# Fitting a minibinder to the copper chaperone PCu(A)C

How do you hold a surface that mixes greasy methionines with histidines, lysines and arginines? Nonpolar side chains tend to benefit from being covered, while polar ones need compensation for any water they give up. That is the problem posed by this patch of strands and loops on PCu(A)C, a copper chaperone from Alphaproteobacteria.

Here is the target: MTMLARFGAALLALAALSGPALADGPVTVTAAWARAGAPTAKAGAAFLTVTNTGAEPDRLVSAQTPVADKAELHTHLMDNGVMKMRAVDSIDVAPGAPVTLKPGGLHVMLMGLKQPLTEGSRFPVTLTFDKAGAVTVEVTVQGAAAMGPAH

And here is our starting binder, 84 residues long: ESEIEKKIRRIARLANKALRLIKELEGDSEELKNEVFERFKSKINLLADVKEFYRDDDNDIIEVEFEYGGKTYSLYATPEDEDD

Co-folded model of the target and the binder:
């Protein structure tokens, strides 16, 4: 498998920078991206896809990143006719179909950004799962109008 | 600074102002806070086609998704985002 092996070369670079704590279990996180924000913004959102190839369900229970004071798992909802966002306790990751965090849906909310999210920059996010433990991925900041990760 | 960068800055400033005004109405009716929220959505619609306009009352954040030139943009505003 040449594409996965060379795709793994980019992932290997990320893994080397992240250290030995990579989770090797059935839960993987891919396609991690964010939109560039306004230069003075102190909040942003990251998006990603979680795949569980194991036999047992897992749950994404938290996120953290050195680039923000706080990261939360969030969703969008309607409350008394007003469109709102709020935190969720966890995101179920059932075996099989991937779970995609995307604009307008579930997302990792970044609060208290130390620097604005600038197109072309990269930053780490550590996702913690009930069973798989901590998984660290590199988020790539795309343009302000991006609809998905870079290919 | 490009036209879209100028527009993003203007929209962010309006969203930040809405959020700060809503914070000042802490203790007032939810109806009054919603009215301010909707009035600022209308102001932002004068600059770009607002598709989604959300607030997070727990974290003091407003999300704006708008369409301009056939592309969809998003931004997140907090009270601390002022142009300074």
């Amino acid at each position: 498998m040449t594409m996965l092996a060379r795709f793994g070369a980019a992932l290997l670079a990320l893994a080397a920078l992240s250290g030995p704590a990579l989770a090797d279990g059935p839960v993987t996180v891919t396609a991690a991206w964010a939109r560039a924000g306004a230069p003075t913004a102190k909040a942003g959102a990251a998006f990603l896809t979680v795949t569980n190839t194991g036999a047992e369900p897992d749950r994404l229970v938290s996120a953290q990143t050195p680039v923000a004071d706080k990261a939360e798992l969030h969703t969008h909802l309607m409350d008394n006719g007003v469109m709102k966002m709020r935190a969720v306790d966890s995101i179920d990751v059932a075996p099989g179909a991937p779970v995609t965090l995307k604009p307008g849906g579930l997302h990792v909310m970044l609060m208290g950004l130390k620097q604005p999210l600038t197109e072309g920059s990269r930053f780490p996010v550590t996702l913690t799962f009930d069973k798989a433990g901590a998984v660290t991925v590199e988020v790539t900041v795309q343009g302000a109008a991006a609809m998905g990760p870079a290919h | 600074e490009s036209e879209i960068e100028k527009k993003i800055r203007r929209i962010a400033r309006l969203a930040n102002k809405a959020l700060r005004l809503i914070k000042e109405l802490e203790g007032d009716s939810e109806e009054l806070k919603n009215e301010v929220f909707e009035r600022f959505k209308s102001k932002i619609n004068l600059l770009a086609d607002v598709k989604e306009f959300y607030r997070d009352d727990d974290n003091d954040i407003i999300e704006v998704e708008f369409e301009y030139g056939g592309k969809t943009y998003s931004l997140y505003a907090t009270p601390e985002d002022e142009d300074d």

Every structure we discuss is a computed model, and every binding outcome is a prediction drawn from such models.

At the outset, the binder's first strand makes backbone hydrogen bonds, through Arg55, with target Met83 and Met85. Its second strand lies against methionines and polar side chains, and its third meets several target alanines. Helices and loops add further contacts. We compare each variant with the baseline, meaning the best design so far, and all mutations are in the binder.

## 1. p.Ile8Ala

The p.Ile8Ala variant is predicted to bind less strongly than the baseline. In the binder's first helix, Ile8 rests against Ala38 in a target loop. Alanine hardly reaches that residue, so the likely cost is a small patch of nonpolar packing. We keep isoleucine.

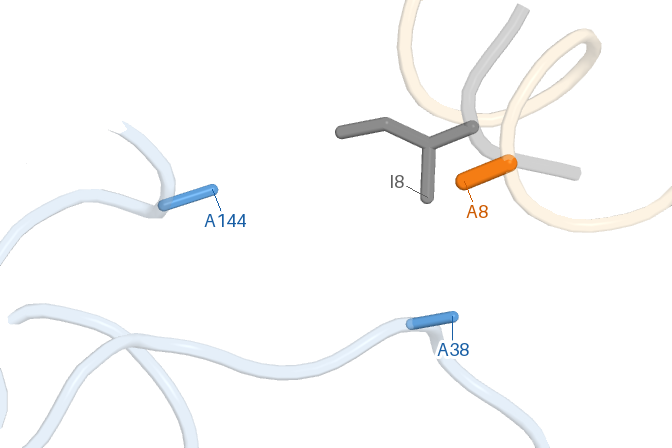
The p.Ile8Ala site, with the old side chain in gray, the new one in orange, and target Ala38 and Ala144 in blue. Throughout, dashed lines are the polar contacts of just the one model drawn; the text goes by what most predictions agree on, which may be fewer bonds.

## 2. p.Phe53Ile

The mutation p.Phe53Ile yields a binder predicted to grip the target far more firmly than the baseline. This first-strand position only grazes target Met83, before and after, so its own contacts don't explain the gain.

Look instead at the binder's tail. Asp81 now leans on target Thr40, while Glu82 forms a backbone hydrogen bond with that threonine and meets target Lys42. Binder Arg55 also escapes the like charge of target Lys84, although binder Phe37 loses touch with target Val82. Perhaps the smaller, strand-favoring isoleucine lets the whole binder settle differently. We carry it forward.

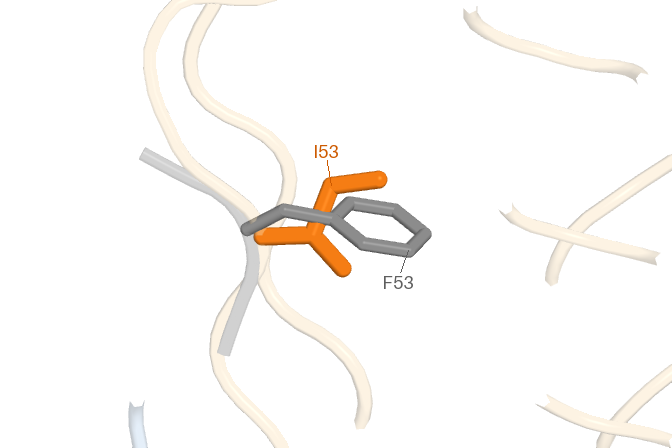
The p.Phe53Ile site, with no target residue near enough to draw.

## 3. p.Glu63Leu

For p.Glu63Leu, the predicted verdict is a severely impaired binder. Glu63, on the binder's second strand, hydrogen-bonds to target His76 and lies against target Met85. Leucine preserves the methionine contact, but its side chain cannot hydrogen-bond, and the binder's tail also loses contacts with target Ala41 and Lys42. The histidine seems to need its polar partner, and glutamate stays.

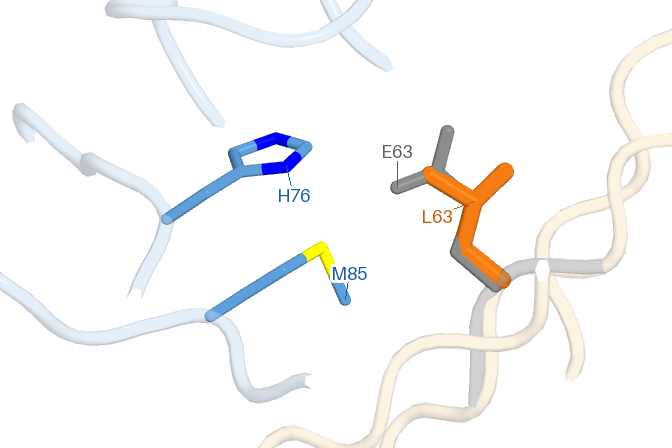
The p.Glu63Leu mutation beside target His76 and Met85.

## 4. p.Glu52Lys

With p.Glu52Lys in place, the binder is predicted to outbind the baseline. Either side chain at this first-strand position lies against target Met83, so the contact changes are elsewhere. Binder Asp57 gains a salt bridge to target Arg86, while approaching the like charge of target Asp79, and binder Glu63 nestles against target His76. Meanwhile, binder Asp56 loses its packing with target Met85, and binder Asn59 lets go of target Glu72 and Met111.

The charge reversal may favor a different seating of that binder loop, though the cause is uncertain. Lys52 joins Ile53 in the baseline.

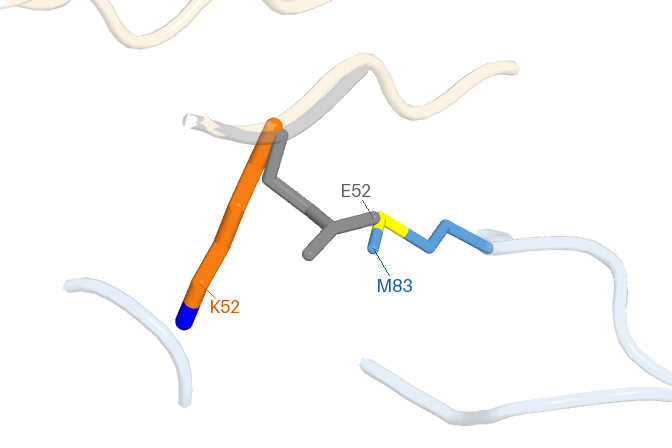
The p.Glu52Lys mutation beside target Met83.

## 5. p.Ala12Met

Relative to the baseline, p.Ala12Met is expected to bind about the same. Alanine in the first helix only brushes target Ala38, whereas methionine settles against Ala38 and Ala41. Binder Asp56 and Asn59 recover their earlier contacts, but the salt bridge to target Arg86 goes. These changes may cancel out, and we keep alanine.

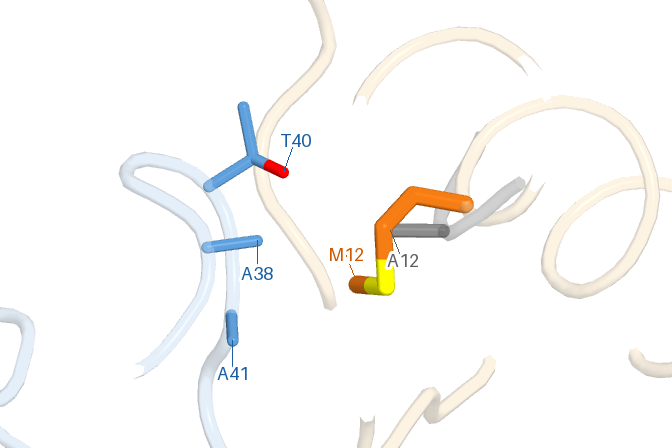
The p.Ala12Met mutation with target Ala38, Thr40 and Ala41.

## 6. p.Glu63Phe

The p.Glu63Phe variant is predicted to bind far less strongly. The ring still touches target Met85, but it gives up the hydrogen bond and the packing with target His76. Binder Lys52 also comes away from target Met83. As with leucine, nonpolar bulk looks like a poor substitute for the carboxylate, so the baseline stands.

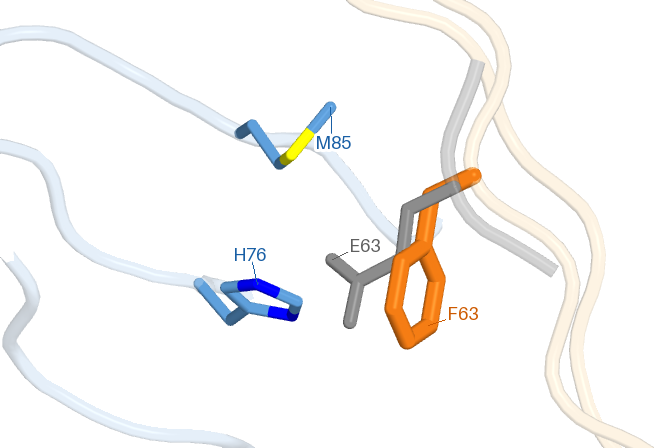
The p.Glu63Phe mutation next to target His76 and Met85.

## 7. p.Thr72Leu

The mutation p.Thr72Leu yields a binder expected to hold on about as firmly as the baseline. On the third strand, threonine and leucine alike only skim target Arg35, Ala144 and Ala145. The extra hydrocarbon presumably finds little to cover, and threonine remains.

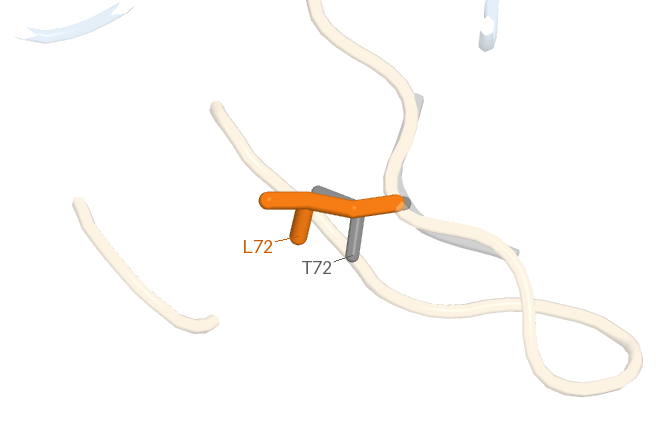
The p.Thr72Leu site, with no target residue within drawing range.

## 8. p.Asp81Thr

For p.Asp81Thr, the computed verdict is a much weaker binder. In the binder's tail, Asp81 sits against target Thr40 and Ala41 and hydrogen-bonds to the backbone of target Lys42. Threonine makes no lasting contact. Its neighbor Glu82 then loses its backbone bond to Thr40, along with its packing and salt bridge with Lys42. We can infer that aspartate pins this stretch to the target loop, and we retain it.

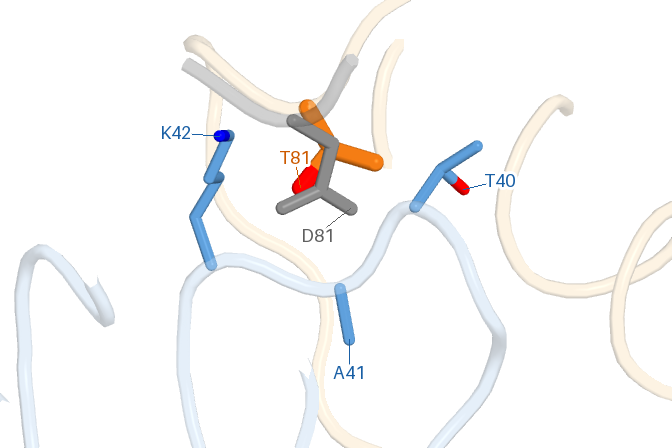
The p.Asp81Thr mutation with target Thr40, Ala41 and Lys42.

## 9. p.Ile8Met

Compared with the baseline, p.Ile8Met is expected to bind about equally well. Methionine preserves the first helix's contact with target Ala38 and extends to target Gly37 and Ala144. A flexible nonpolar chain seems acceptable here, but the wider reach brings no evident advantage. Isoleucine stays.

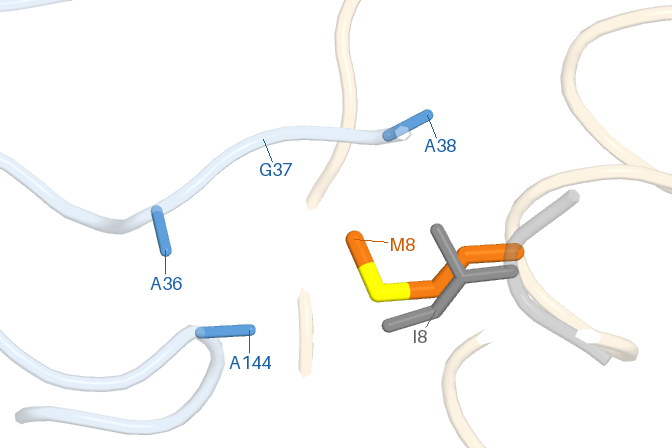
The p.Ile8Met mutation among target Ala36, Gly37, Ala38 and Ala144.

## 10. p.Ala48Pro

With p.Ala48Pro in place, the binder is predicted to underperform the baseline. Neither residue in this binder loop holds a steady contact with the target, and the shifts around binder Asp56 and Asp57 offer no clear explanation. Proline restricts the backbone and might strain the approach to the first strand. We keep alanine.

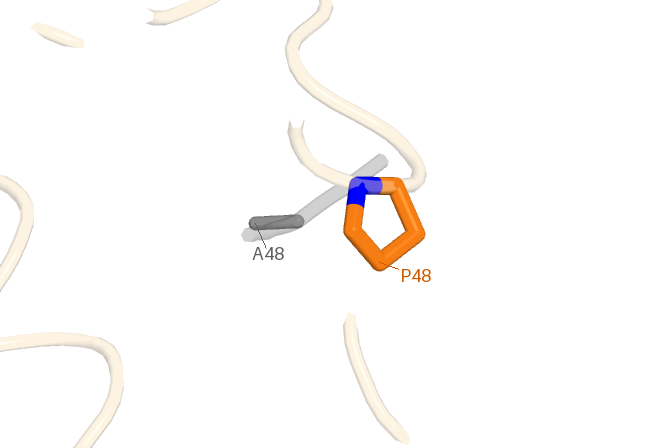
The p.Ala48Pro site, with no target residue close enough to show.

## 11. p.Glu63Tyr

The p.Glu63Tyr variant is expected to bind much less strongly. Tyrosine lies against target His76 and Met85, as glutamate does, but lacks its hydrogen bond to the histidine. Binder Lys52 also loses target Met83.

Notice that binder Tyr54 now hydrogen-bonds to His76, and binder Asp57 gains a backbone bond to Met85, without rescuing the result. This suggests that the charge or geometry of the histidine's partner matters. Glutamate remains.

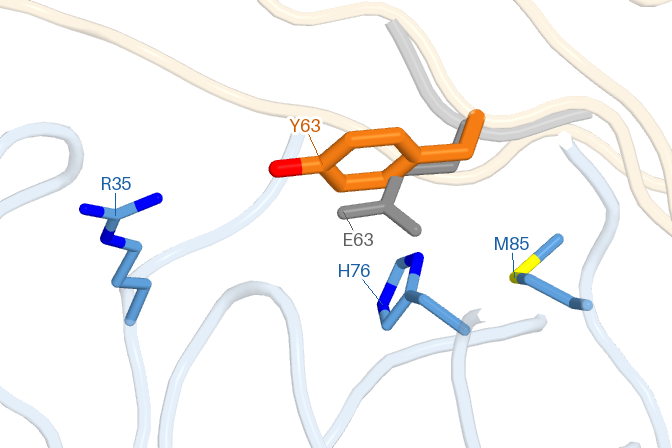
The p.Glu63Tyr mutation with target Arg35, His76 and Met85.

## 12. p.Ile8Phe

The mutation p.Ile8Phe yields a binder with a weaker predicted grip than the baseline. Phenylalanine keeps target Ala38 and adds Gly37 and Ala144, just as the tolerated methionine does, so the contact partners don't explain the difference. A rigid ring may fit less comfortably against these small residues. We stay with isoleucine.

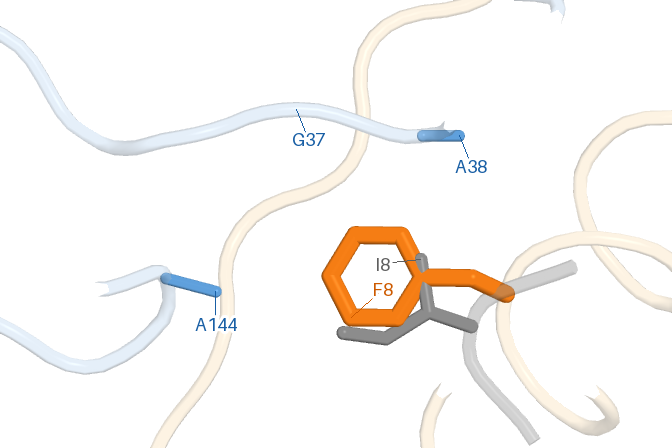
The p.Ile8Phe mutation beside target Gly37, Ala38 and Ala144.

## 13. p.Glu35Arg

For p.Glu35Arg, the predicted verdict is a roughly equivalent binder. This position in the binder's second helix has no persistent target contact with either side chain, which is presumably why reversing its charge matters so little. The baseline is unchanged.

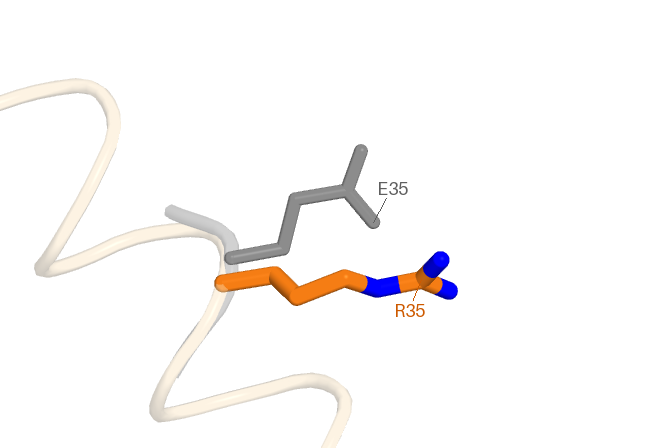
The binder's p.Glu35Arg site, with no target residue near enough to appear.

## 14. p.Glu82Thr

With p.Glu82Thr in place, the modelled binder appears to match the baseline. Threonine gives up the packing against target Thr40 and Lys42 and the salt bridge to that lysine, yet retains the backbone hydrogen bond to Thr40. This tail position may therefore work mainly through its backbone, and salt bridges exposed to water often contribute little. We keep glutamate.

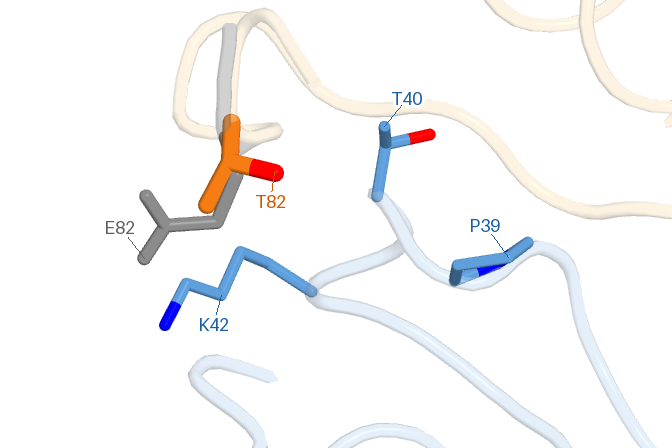
The p.Glu82Thr mutation with target Pro39, Thr40 and Lys42.

## 15. p.Glu63Ser

Relative to the baseline, p.Glu63Ser is predicted to bind far worse. The binder cannot be placed reliably on the target, so we cannot describe serine's contacts. Serine is polar, but also short and uncharged, and plausibly cannot do glutamate's job at target His76 and Met85. Glutamate stays.

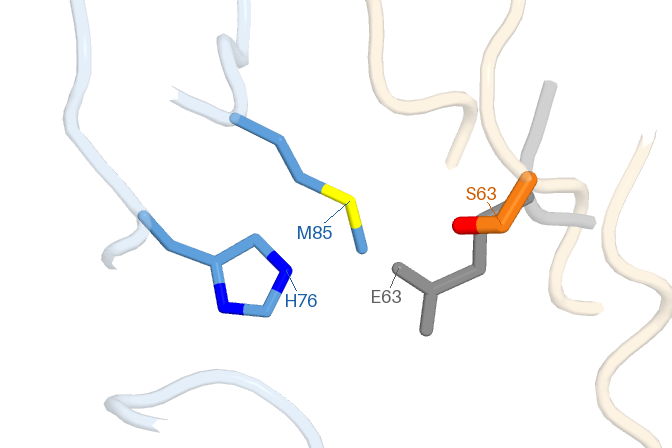
The p.Glu63Ser mutation shown with target His76 and Met85.

## 16. p.Ala12Asn

The p.Ala12Asn variant is expected to bind about as strongly as the baseline. Asparagine turns a glancing touch on target Ala38 into a fuller contact. Since neither it nor methionine helps, extra contact from this helix position seems to be worth little. Alanine remains.

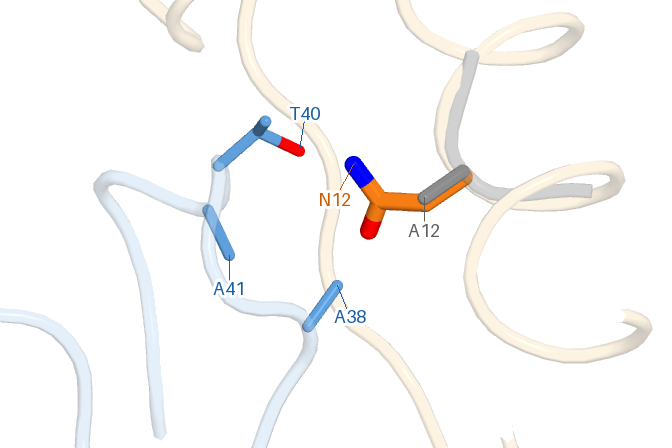
The p.Ala12Asn mutation near target Ala38, Thr40 and Ala41.

## 17. p.Tyr76Lys

The mutation p.Tyr76Lys yields a binder predicted to hold the target less firmly. On the binder's third strand, tyrosine covers target Ala43, Gly44, Ala45 and Met109. Lysine keeps these partners except for Ala45, and binder Asp57 loses its salt bridge to target Lys84. A broad ring likely suits this nonpolar patch better than a thin, charged chain, and we keep tyrosine.

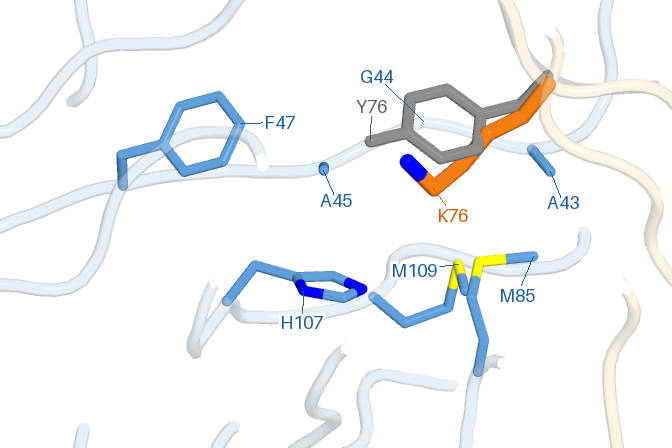
The p.Tyr76Lys mutation with target residues including Ala43, Gly44, Ala45 and Met109.

## 18. p.Asp56Phe

For p.Asp56Phe, the computed verdict is a greatly impaired binder. Aspartate, in the loop after the first strand, only brushes target Lys84 and Met85. Phenylalanine presses against target His74, Met85 and Arg86, while binder Glu63 loses its packing against target His76. The ring may disturb the neighboring interface, or the negative charge may be missed beside the target's basic residues. Aspartate stays.

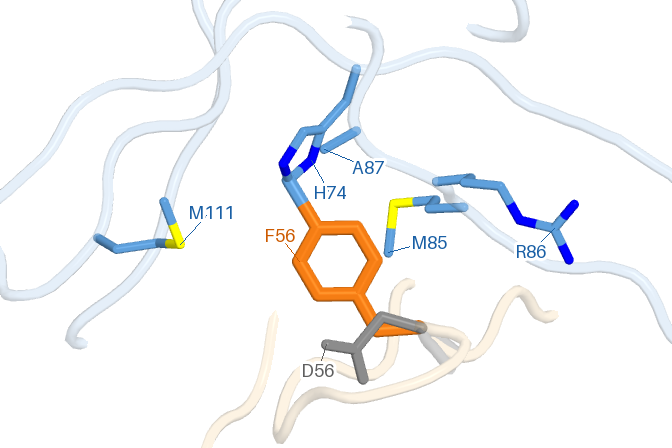
The p.Asp56Phe mutation with target residues including His74, Met85 and Arg86.

## 19. p.Glu80Lys

With p.Glu80Lys in place, the binder is expected to fall short of the baseline. Either residue in the tail scarcely meets target Lys42, so direct contacts don't account for the loss. Longer-range repulsion between the lysines is one possibility. We keep glutamate.

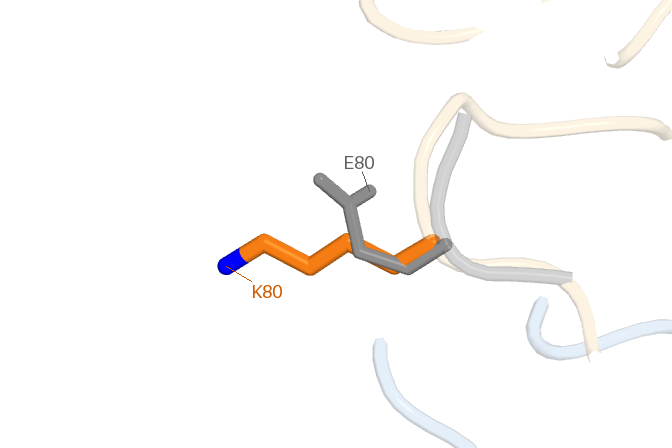
The p.Glu80Lys site, with no target residue close enough to draw.

## What this target wants from a binder

The best design carries p.Glu52Lys + p.Phe53Ile. It is predicted to bind far better than the starting design, and its interface is modelled with confidence.

Here is its sequence: ESEIEKKIRRIARLANKALRLIKELEGDSEELKNEVFERFKSKINLLADVKKIYRDDDNDIIEVEFEYGGKTYSLYATPEDEDD

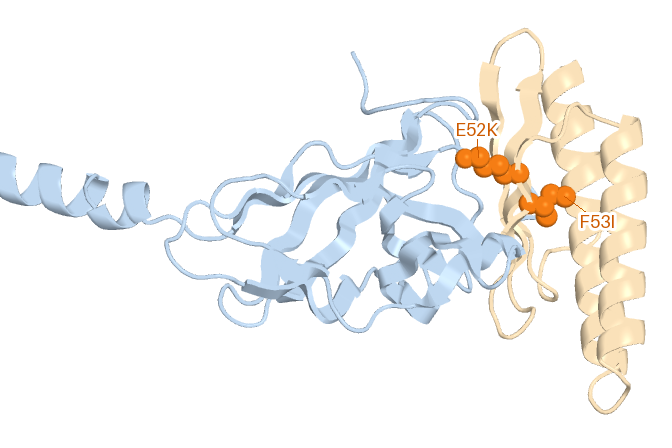
The whole final complex, with the target in pale blue, the binder in pale orange, and the side chains from p.Glu52Lys + p.Phe53Ile as orange spheres.

So what do we take home? The predictions favor well-placed carboxylates: binder Glu63 facing target His76, and binder Asp81 holding the backbone of target Lys42. Around these, they favor a medium-sized nonpolar chain, isoleucine or methionine, at binder position 8, and tyrosine at binder position 76 over the target's small residues and Met109. On the first strand they prefer Lys52 and especially Ile53, whose benefits seem indirect.

The modelled interface also rests on binder Tyr54 and Ile61 against the target's methionines, on the backbone pairing of binder Arg55, and on salt bridges from binder Asp57 to target Lys84 and Arg86. Binder Ser74 hydrogen-bonds to target Arg35, and binder Lys71 and Tyr73 lie against target Ala145. No variant tests these positions, so their preferences remain open.

In the binder, the predictions argue against nonpolar, aromatic or short replacements at 63, threonine at 81, phenylalanine at 56, alanine or phenylalanine at 8, proline at 48, and lysine at 76 or 80. They are largely indifferent to the mutations tried at 12, 35, 72 and 82. Touching more of this target does not by itself improve predicted binding. What the predictions favor is nonpolar packing that leaves the polar anchors in place.